# Nanobody mutants against an actinomycete I36 peptidase inhibitor

A tryptophan marks this binding site on a family I36 peptidase inhibitor from Actinomycetes. It shares a strand with a tyrosine, close to a second strand and a proline-containing loop. The binder is a 120-residue nanobody (VHH). All structures here are computer models, and all binding outcomes are predictions drawn from them, not measurements.

Target sequence: MLKGALGAAAISVVLATTGAGTASADTSGNSALGREDYPCTLYHFCGWDDLGPNPTNRLIDISGAIPCGWTYDLSSGVRNRISSINNMTSGTWQLKDGATVVFTANESSYGFLPPQAQNNVDNLRFICT

Starting nanobody: QVKLQQSGGGLVQPGGSLRLSCAASESVISIKAMGWYRQAPGNQRELVATIKRDGSTNYADSVKGRFTISRDNAKNTVYLQMNNLEPGDTAVYYCNLVLERGRYTITFYWGQGTQVTVSS

Predicted starting complex, target first:
Amino acid sequence: MLKGALGAAAISVVLATTGAGTASADTSGNSALGREDYPCTLYHFCGWDDLGPNPTNRLIDISGAIPCGWTYDLSSGVRNRISSINNMTSGTWQLKDGATVVFTANESSYGFLPPQAQNNVDNLRFICT
Amino acid sequence: QVKLQQSGGGLVQPGGSLRLSCAASESVISIKAMGWYRQAPGNQRELVATIKRDGSTNYADSVKGRFTISRDNAKNTVYLQMNNLEPGDTAVYYCNLVLERGRYTITFYWGQGTQVTVSS
């Protein structure tokens, strides 16, 4: 009943192939990067300051049944630093620079953010599917 | 873990009033916000009202002017005063607490739900 079986299971790999946003390893020559390279507890939304794989500078970890439309202005210690994410929640996250959505993390999205979003995110919005 | 205990609710006629209460099981200085959501059968849970740590409030358009959220910081308790109730207010009402631990961890906690029924 351990988290490893759930978090590292093939479920993560299957979900990653069904519609991940642009948060992917765009500088990697190896297409084998998987969800296990961005460890995040099931039903959590995780974000880090580094690109990964296996990033260590956790900047955000949001859990619980997140209500639709919830928004979060990132704190000064977190804003404009997020460079990678893993969305293990059941919904979609808009990563925003001010009012502008710079990346949409659909369910199952994981990896480092595209250049226009890296270090530019100061607000999050949760959208139920 | 943190637990939310709700009280209040019940059956009331249109135009009536009810007051809901929700107490957190522990006093936490990290409470970012508390609030109320509601869910009618077949619908998504929707926002009713929130109150932030600084006392600022937010209301759904459908309840503005009729509902008032308030908080007793010493008791970590949030209240929802519901006046001029309409049949469309019929729902299960859920108390919500947003807890921020450290700089990076945010967790949503929910009460058990309280039925409110507005029926003539």

Numbering is sequential along each chain, with no antibody scheme applied.

The nanobody's CDR3 lies along the target strand from Leu59 to Ser63, making backbone hydrogen bonds through Tyr104, Ile106 and Phe108. Tyr104 also rests on target Leu59 and Ile60, Ile106 on Ile62, Trp70 and Tyr72, and Phe108 on Ile62, Gly64, Ile66, Pro67 and Trp70. In CDR1, Lys32 meets target Tyr72.

Mutations always refer to the nanobody. Each mutant is built on and compared with the reference, the best design so far, which is initially the starting nanobody.

## Y104D/F108V

Predicted affinity is lower with Y104D/F108V, both in CDR3. No reliable pose emerges, so explanations are inferences from the reference. Aspartate puts a charge where Tyr104 lay on target Leu59 and Ile60, near the acidic Asp61, and valine may be too short to replace Phe108 against Trp70.

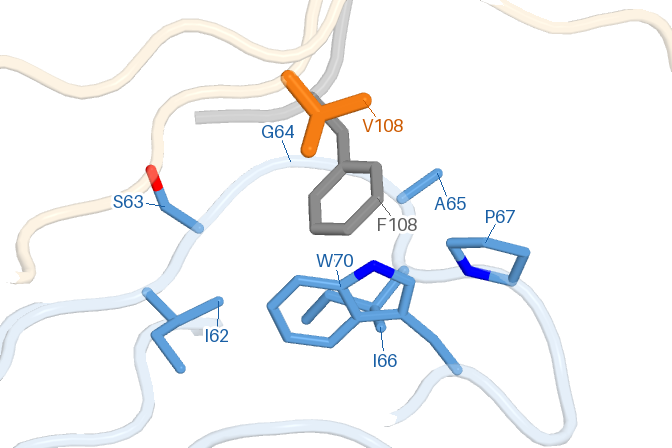
F108V overlaid on the reference's pose near target Ile62, Pro67 and Trp70, with the old side chain gray, the new one orange and target residues blue. Throughout, dashed lines are the polar contacts of just the one model drawn; the discussion ignores those that don't recur across predictions.

## Y104F/F108T

Y104F/F108T gives much lower predicted affinity, and the complex cannot be modeled with confidence. Position 104 loses only a hydroxyl, whereas 108 trades a ring for a small polar group in greasy surroundings. The latter looks more disruptive, but the mutations are not separated.

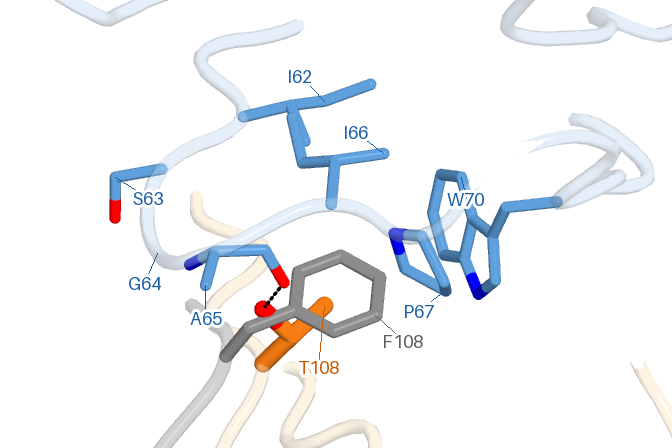
F108T with target Ile62, Ile66, Pro67 and Trp70.

## K32R/F108A

With K32R/F108A, predicted affinity is again far lower. The pose is uncertain. Arginine preserves the positive charge beside target Tyr72, while alanine leaves just a methyl group at 108, probably too little to reach Trp70.

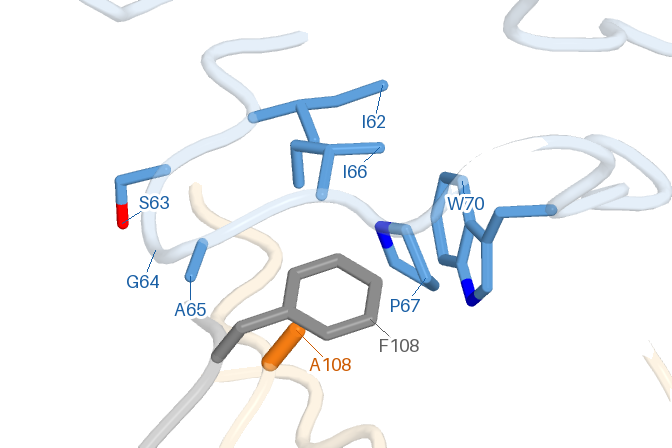
F108A beside target Ile62, Pro67 and Trp70.

## T105G/F108E

The CDR3 pair T105G/F108E lowers predicted affinity sharply, leaving no dependable pose. Thr105 only grazes target Asp61, though glycine could loosen the nanobody's strand. Glutamate at 108 would bring a charge into a hydrophobic patch, where shedding its water is costly.

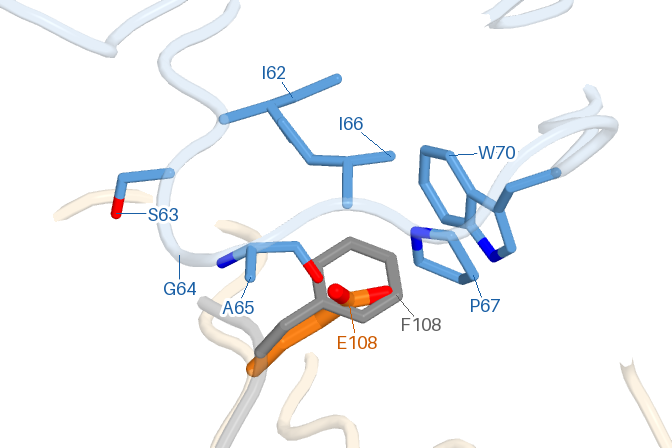
F108E superimposed on the reference's pose, with target Ile62, Pro67 and Trp70.

## K32W/T107S

Predicted affinity is about the same for K32W/T107S, so the reference stands. Trp32 keeps the contact with target Tyr72 and reaches Trp70 too, with no evident net benefit. In CDR3, Ser107 retains a hydroxyl and the hydrogen bond that Thr107 made to target Ser63.

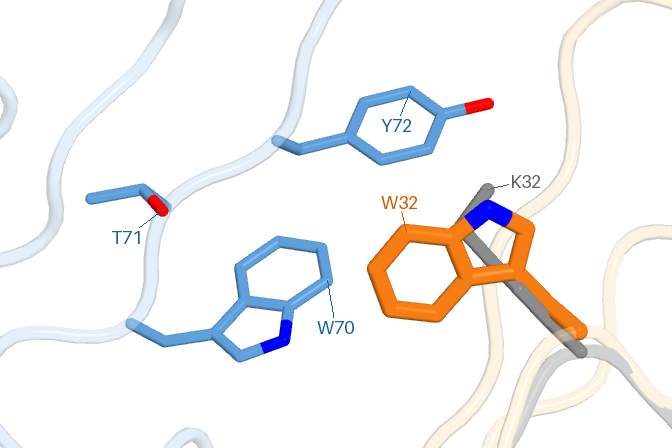
K32W next to target Trp70, Thr71 and Tyr72.

## K32M/I106F

K32M/I106F has lower predicted affinity. Met32 lies against target Tyr72 as lysine did. Phe106 keeps the backbone bonds to Asp61 and Ser63 and still touches Tyr72, but loses Ile62 and Trp70, suggesting that a flat ring fits here less well than branched isoleucine. New contacts from nanobody Tyr104 to target Gly77, and from Thr105 to Asp61, apparently do not compensate.

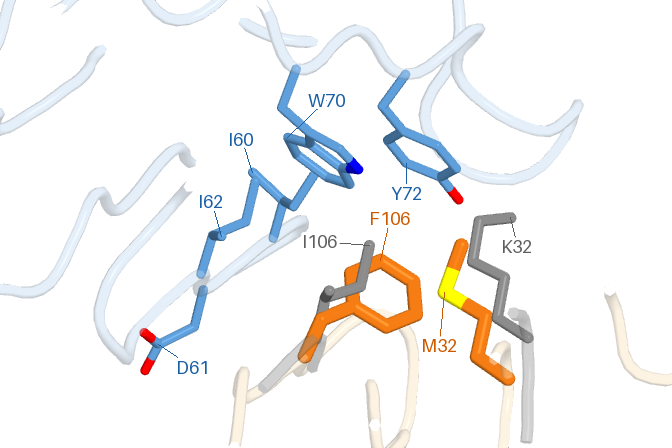
I106F and K32M with target Asp61, Ile62, Trp70 and Tyr72.

## E100I/I106Y

Predicted affinity falls a long way with E100I/I106Y, both in CDR3, and the binder's placement becomes unreliable. Glu100 only skims target Tyr72, whereas Ile106 nestles among Ile62, Trp70 and Tyr72. A bulky ring with a polar tip plausibly suits that space poorly.

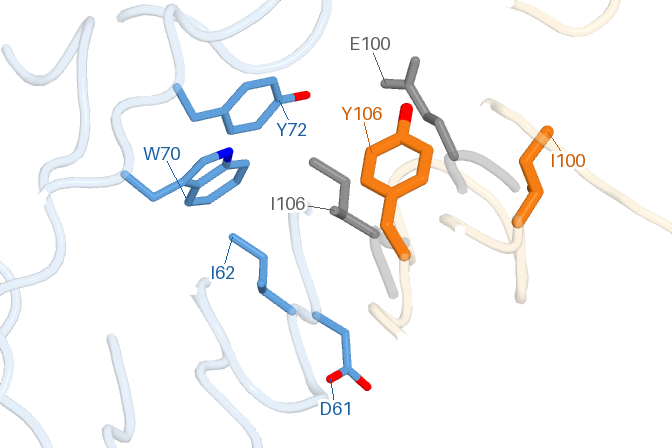
I106Y and E100I near target Asp61, Ile62, Trp70 and Tyr72.

## T105V/F108P

For T105V/F108P, predicted affinity is lower. Val105 remains peripheral, brushing target Asp61 and Ser63. Pro108 keeps only the Trp70 contact and loses the backbone bond to Ser63, consistent with proline having no amide hydrogen to donate.

The binder also shifts. Its framework Tyr37 leaves target Pro67 to pack against Trp70, hydrogen bonding to that residue and to the Thr71 backbone, while its Ile106 loses touch with Trp70.

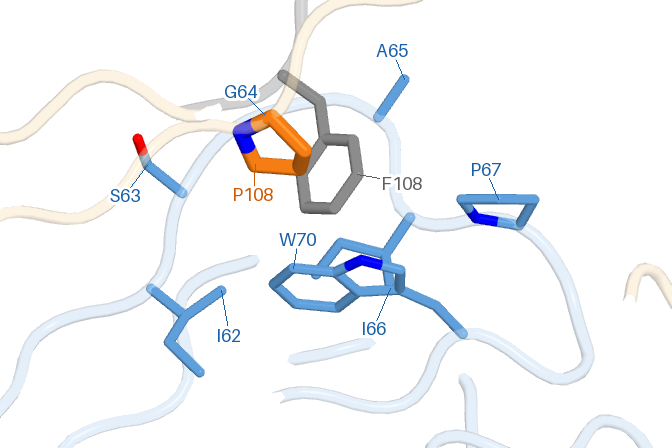
F108P with target Ser63, Pro67 and Trp70.

## R103Q/I106F

R103Q/I106F brings much lower predicted affinity and no trustworthy pose. Glutamine removes a CDR3 positive charge near target Arg81, which might be expected to ease repulsion. However, it comes with the phenylalanine that earlier lost contact with target Ile62 and Trp70, so its own effect is unknown.

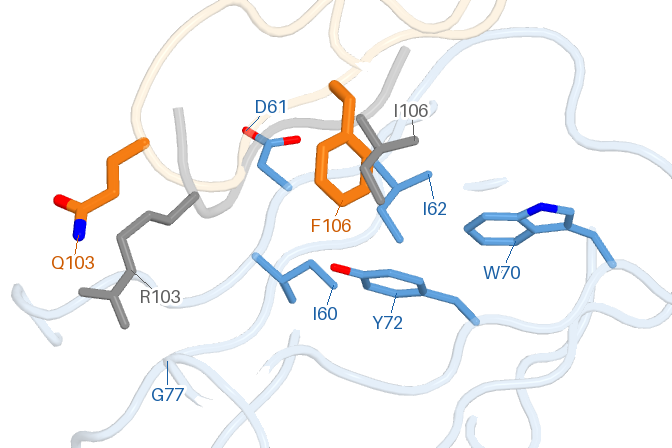
I106F and R103Q with target Ile60, Ile62, Trp70, Tyr72 and Gly77.

## Y104L/I106Y

Predicted affinity is far lower for Y104L/I106Y, which also lacks a convincing pose. Leucine keeps 104 hydrophobic for target Leu59 and Ile60. Every mutant with a ring at 106 has fared worse, making that tyrosine the likelier cause.

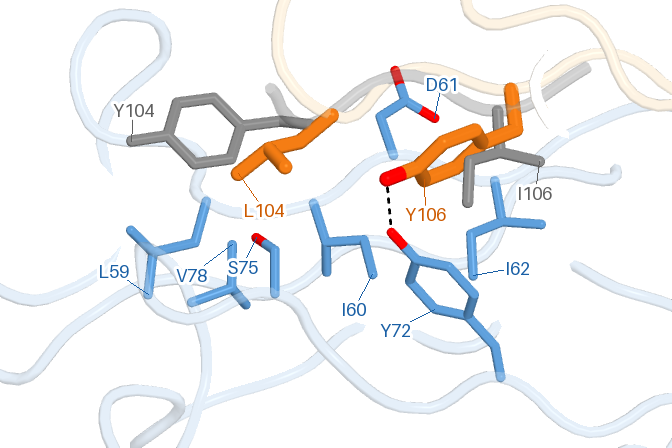
I106Y and Y104L beside target Leu59, Ile60, Ile62 and Tyr72.

## E100I/T105V

E100I/T105V leaves predicted affinity essentially unchanged and is not carried forward. Like the residues they replace, Ile100 and Val105 hardly meet target Tyr72 and Asp61, respectively. The hydrogen bond from nanobody Thr107 to target Ser63 disappears with little apparent cost. This tolerance points to I106Y and F108P as the harmful partners in the earlier pairs.

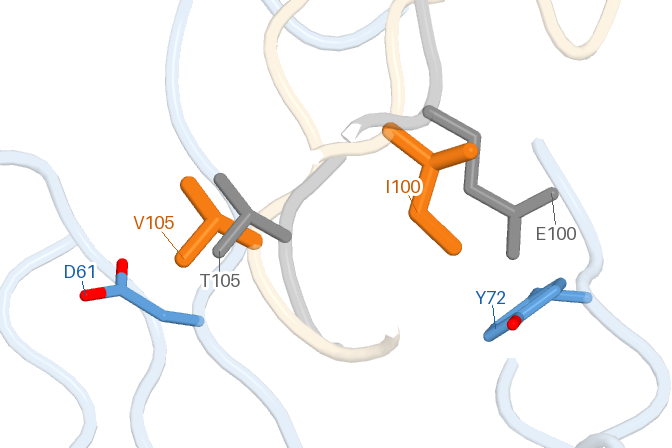
E100I and T105V with target Asp61 and Tyr72.

## T107L/F108Y

A large drop in predicted affinity follows T107L/F108Y, and no pose is well supported. Leucine cannot make the side-chain hydrogen bond from 107 to target Ser63, although the previous mutant managed without it. Tyrosine adds a hydroxyl at 108 that may be hard to accommodate among target Ile62, Ile66 and Pro67.

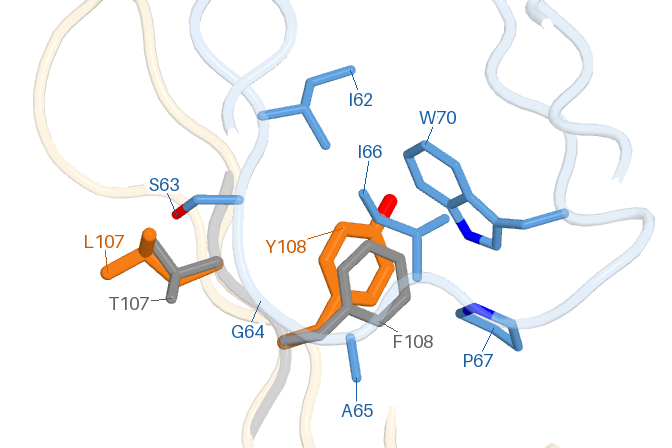
F108Y and T107L laid onto the reference's pose, with target Ser63, Ile66, Pro67 and Trp70.

## V28S/K32L

Predicted affinity is higher with the CDR1 pair V28S/K32L, which becomes the reference. Neither valine nor serine at 28 contacts the target consistently, and Leu32 rests on Tyr72 just as Lys32 did, so the contacts do not explain the gain. Leucine may suit the aromatic face better, but tryptophan and methionine brought no improvement in their pairs, and Ser28 could contribute indirectly.

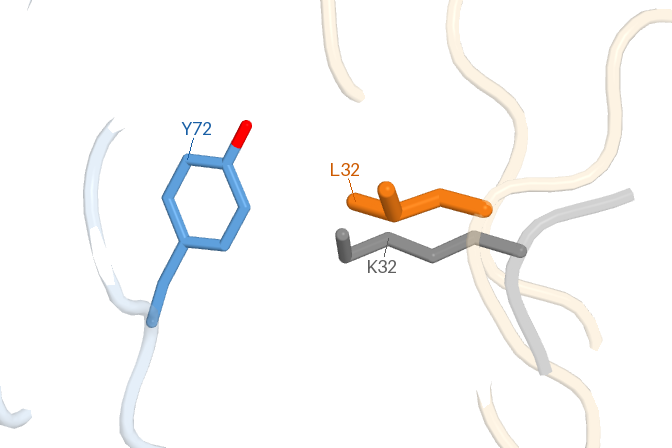
K32L beside target Tyr72.

## L32A/I106Q

Against the new reference, L32A/I106Q has far lower predicted affinity. The pose is too uncertain to interpret. Alanine probably gives up much of the contact with target Tyr72, and glutamine puts a polar amide among Ile62, Trp70 and Tyr72, so both mutations could weaken the same hydrophobic cluster.

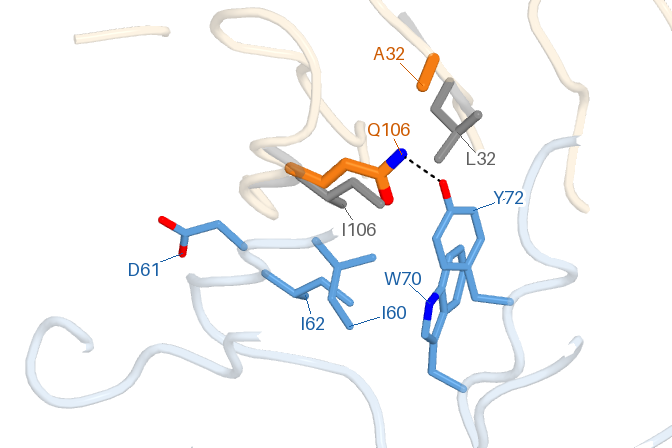
I106Q and L32A with target Ile62, Trp70 and Tyr72.

## Y104G/F108L

Y104G/F108L raises predicted affinity and becomes the reference. Gly104 gives up the tyrosine's packing on target Arg58, Leu59 and Ile60 but keeps the backbone bond to Asp61. Leu108 holds the backbone bond to Ser63 and, of the phenylalanine's packing partners, retains only Trp70. That tryptophan gains a contact from nanobody Val98 and loses one from Ile106.

The improvement thus comes despite lost packing. Glycine's flexibility may help the strands pair, and leucine may offer enough reach without a ring's bulk, but neither mutation is tested alone.

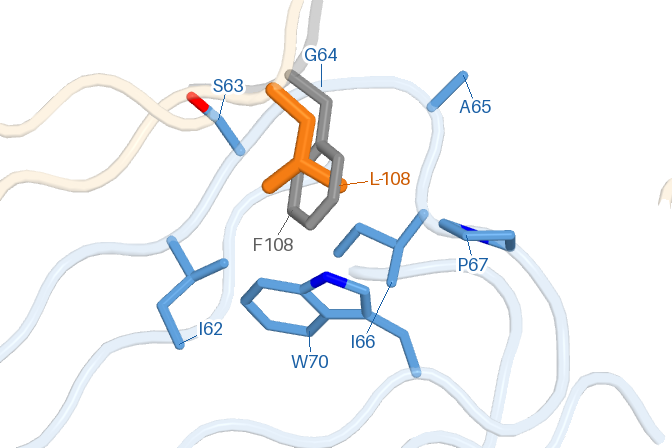
F108L with target Ile62, Ser63, Pro67 and Trp70.

## The resulting design

The best design overall carries V28S/K32L/Y104G/F108L. Its predicted affinity is much higher than the starting nanobody's, and its interface is modeled with confidence.

Final nanobody: QVKLQQSGGGLVQPGGSLRLSCAASESSISILAMGWYRQAPGNQRELVATIKRDGSTNYADSVKGRFTISRDNAKNTVYLQMNNLEPGDTAVYYCNLVLERGRGTITLYWGQGTQVTVSS

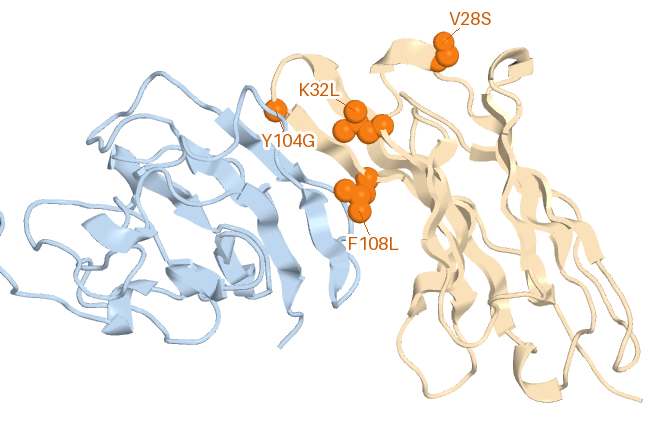
The whole final complex, with the target pale blue, the nanobody pale orange and side chains that differ from the start as orange spheres.

## What this target wants from a binder

The predictions favor a CDR3 that pairs with target Asp61 and Ser63 through the backbone at 104, 106 and 108. Isoleucine is preferred at 106, against target Ile62 and Tyr72. Leucine at 108 covers Trp70 alongside Val98, and comes paired with glycine at 104, which needs no side chain in that combination. Leucine at 32, introduced with Ser28, covers Tyr72.

Several unchanged nanobody residues complete the modeled interface. Framework Tyr37 and Trp110 lie on target Pro67, Trp110 bonds to the Ala65 backbone, and Gln44 meets Cys68. Arg103, though still near target Arg81, hydrogen bonds to Asn57 and the Arg58 backbone and rests on Val78. Positions 100 and 105 appear tolerant of hydrophobic replacements, and 107 accepts threonine or serine.

With the caution that all mutations came in pairs, the predictions argue against aromatic rings or glutamine at 106, and against short, polar or charged side chains, proline or tyrosine at 108. They favor preserved strand pairing and medium-sized aliphatic side chains around target Trp70 and Tyr72.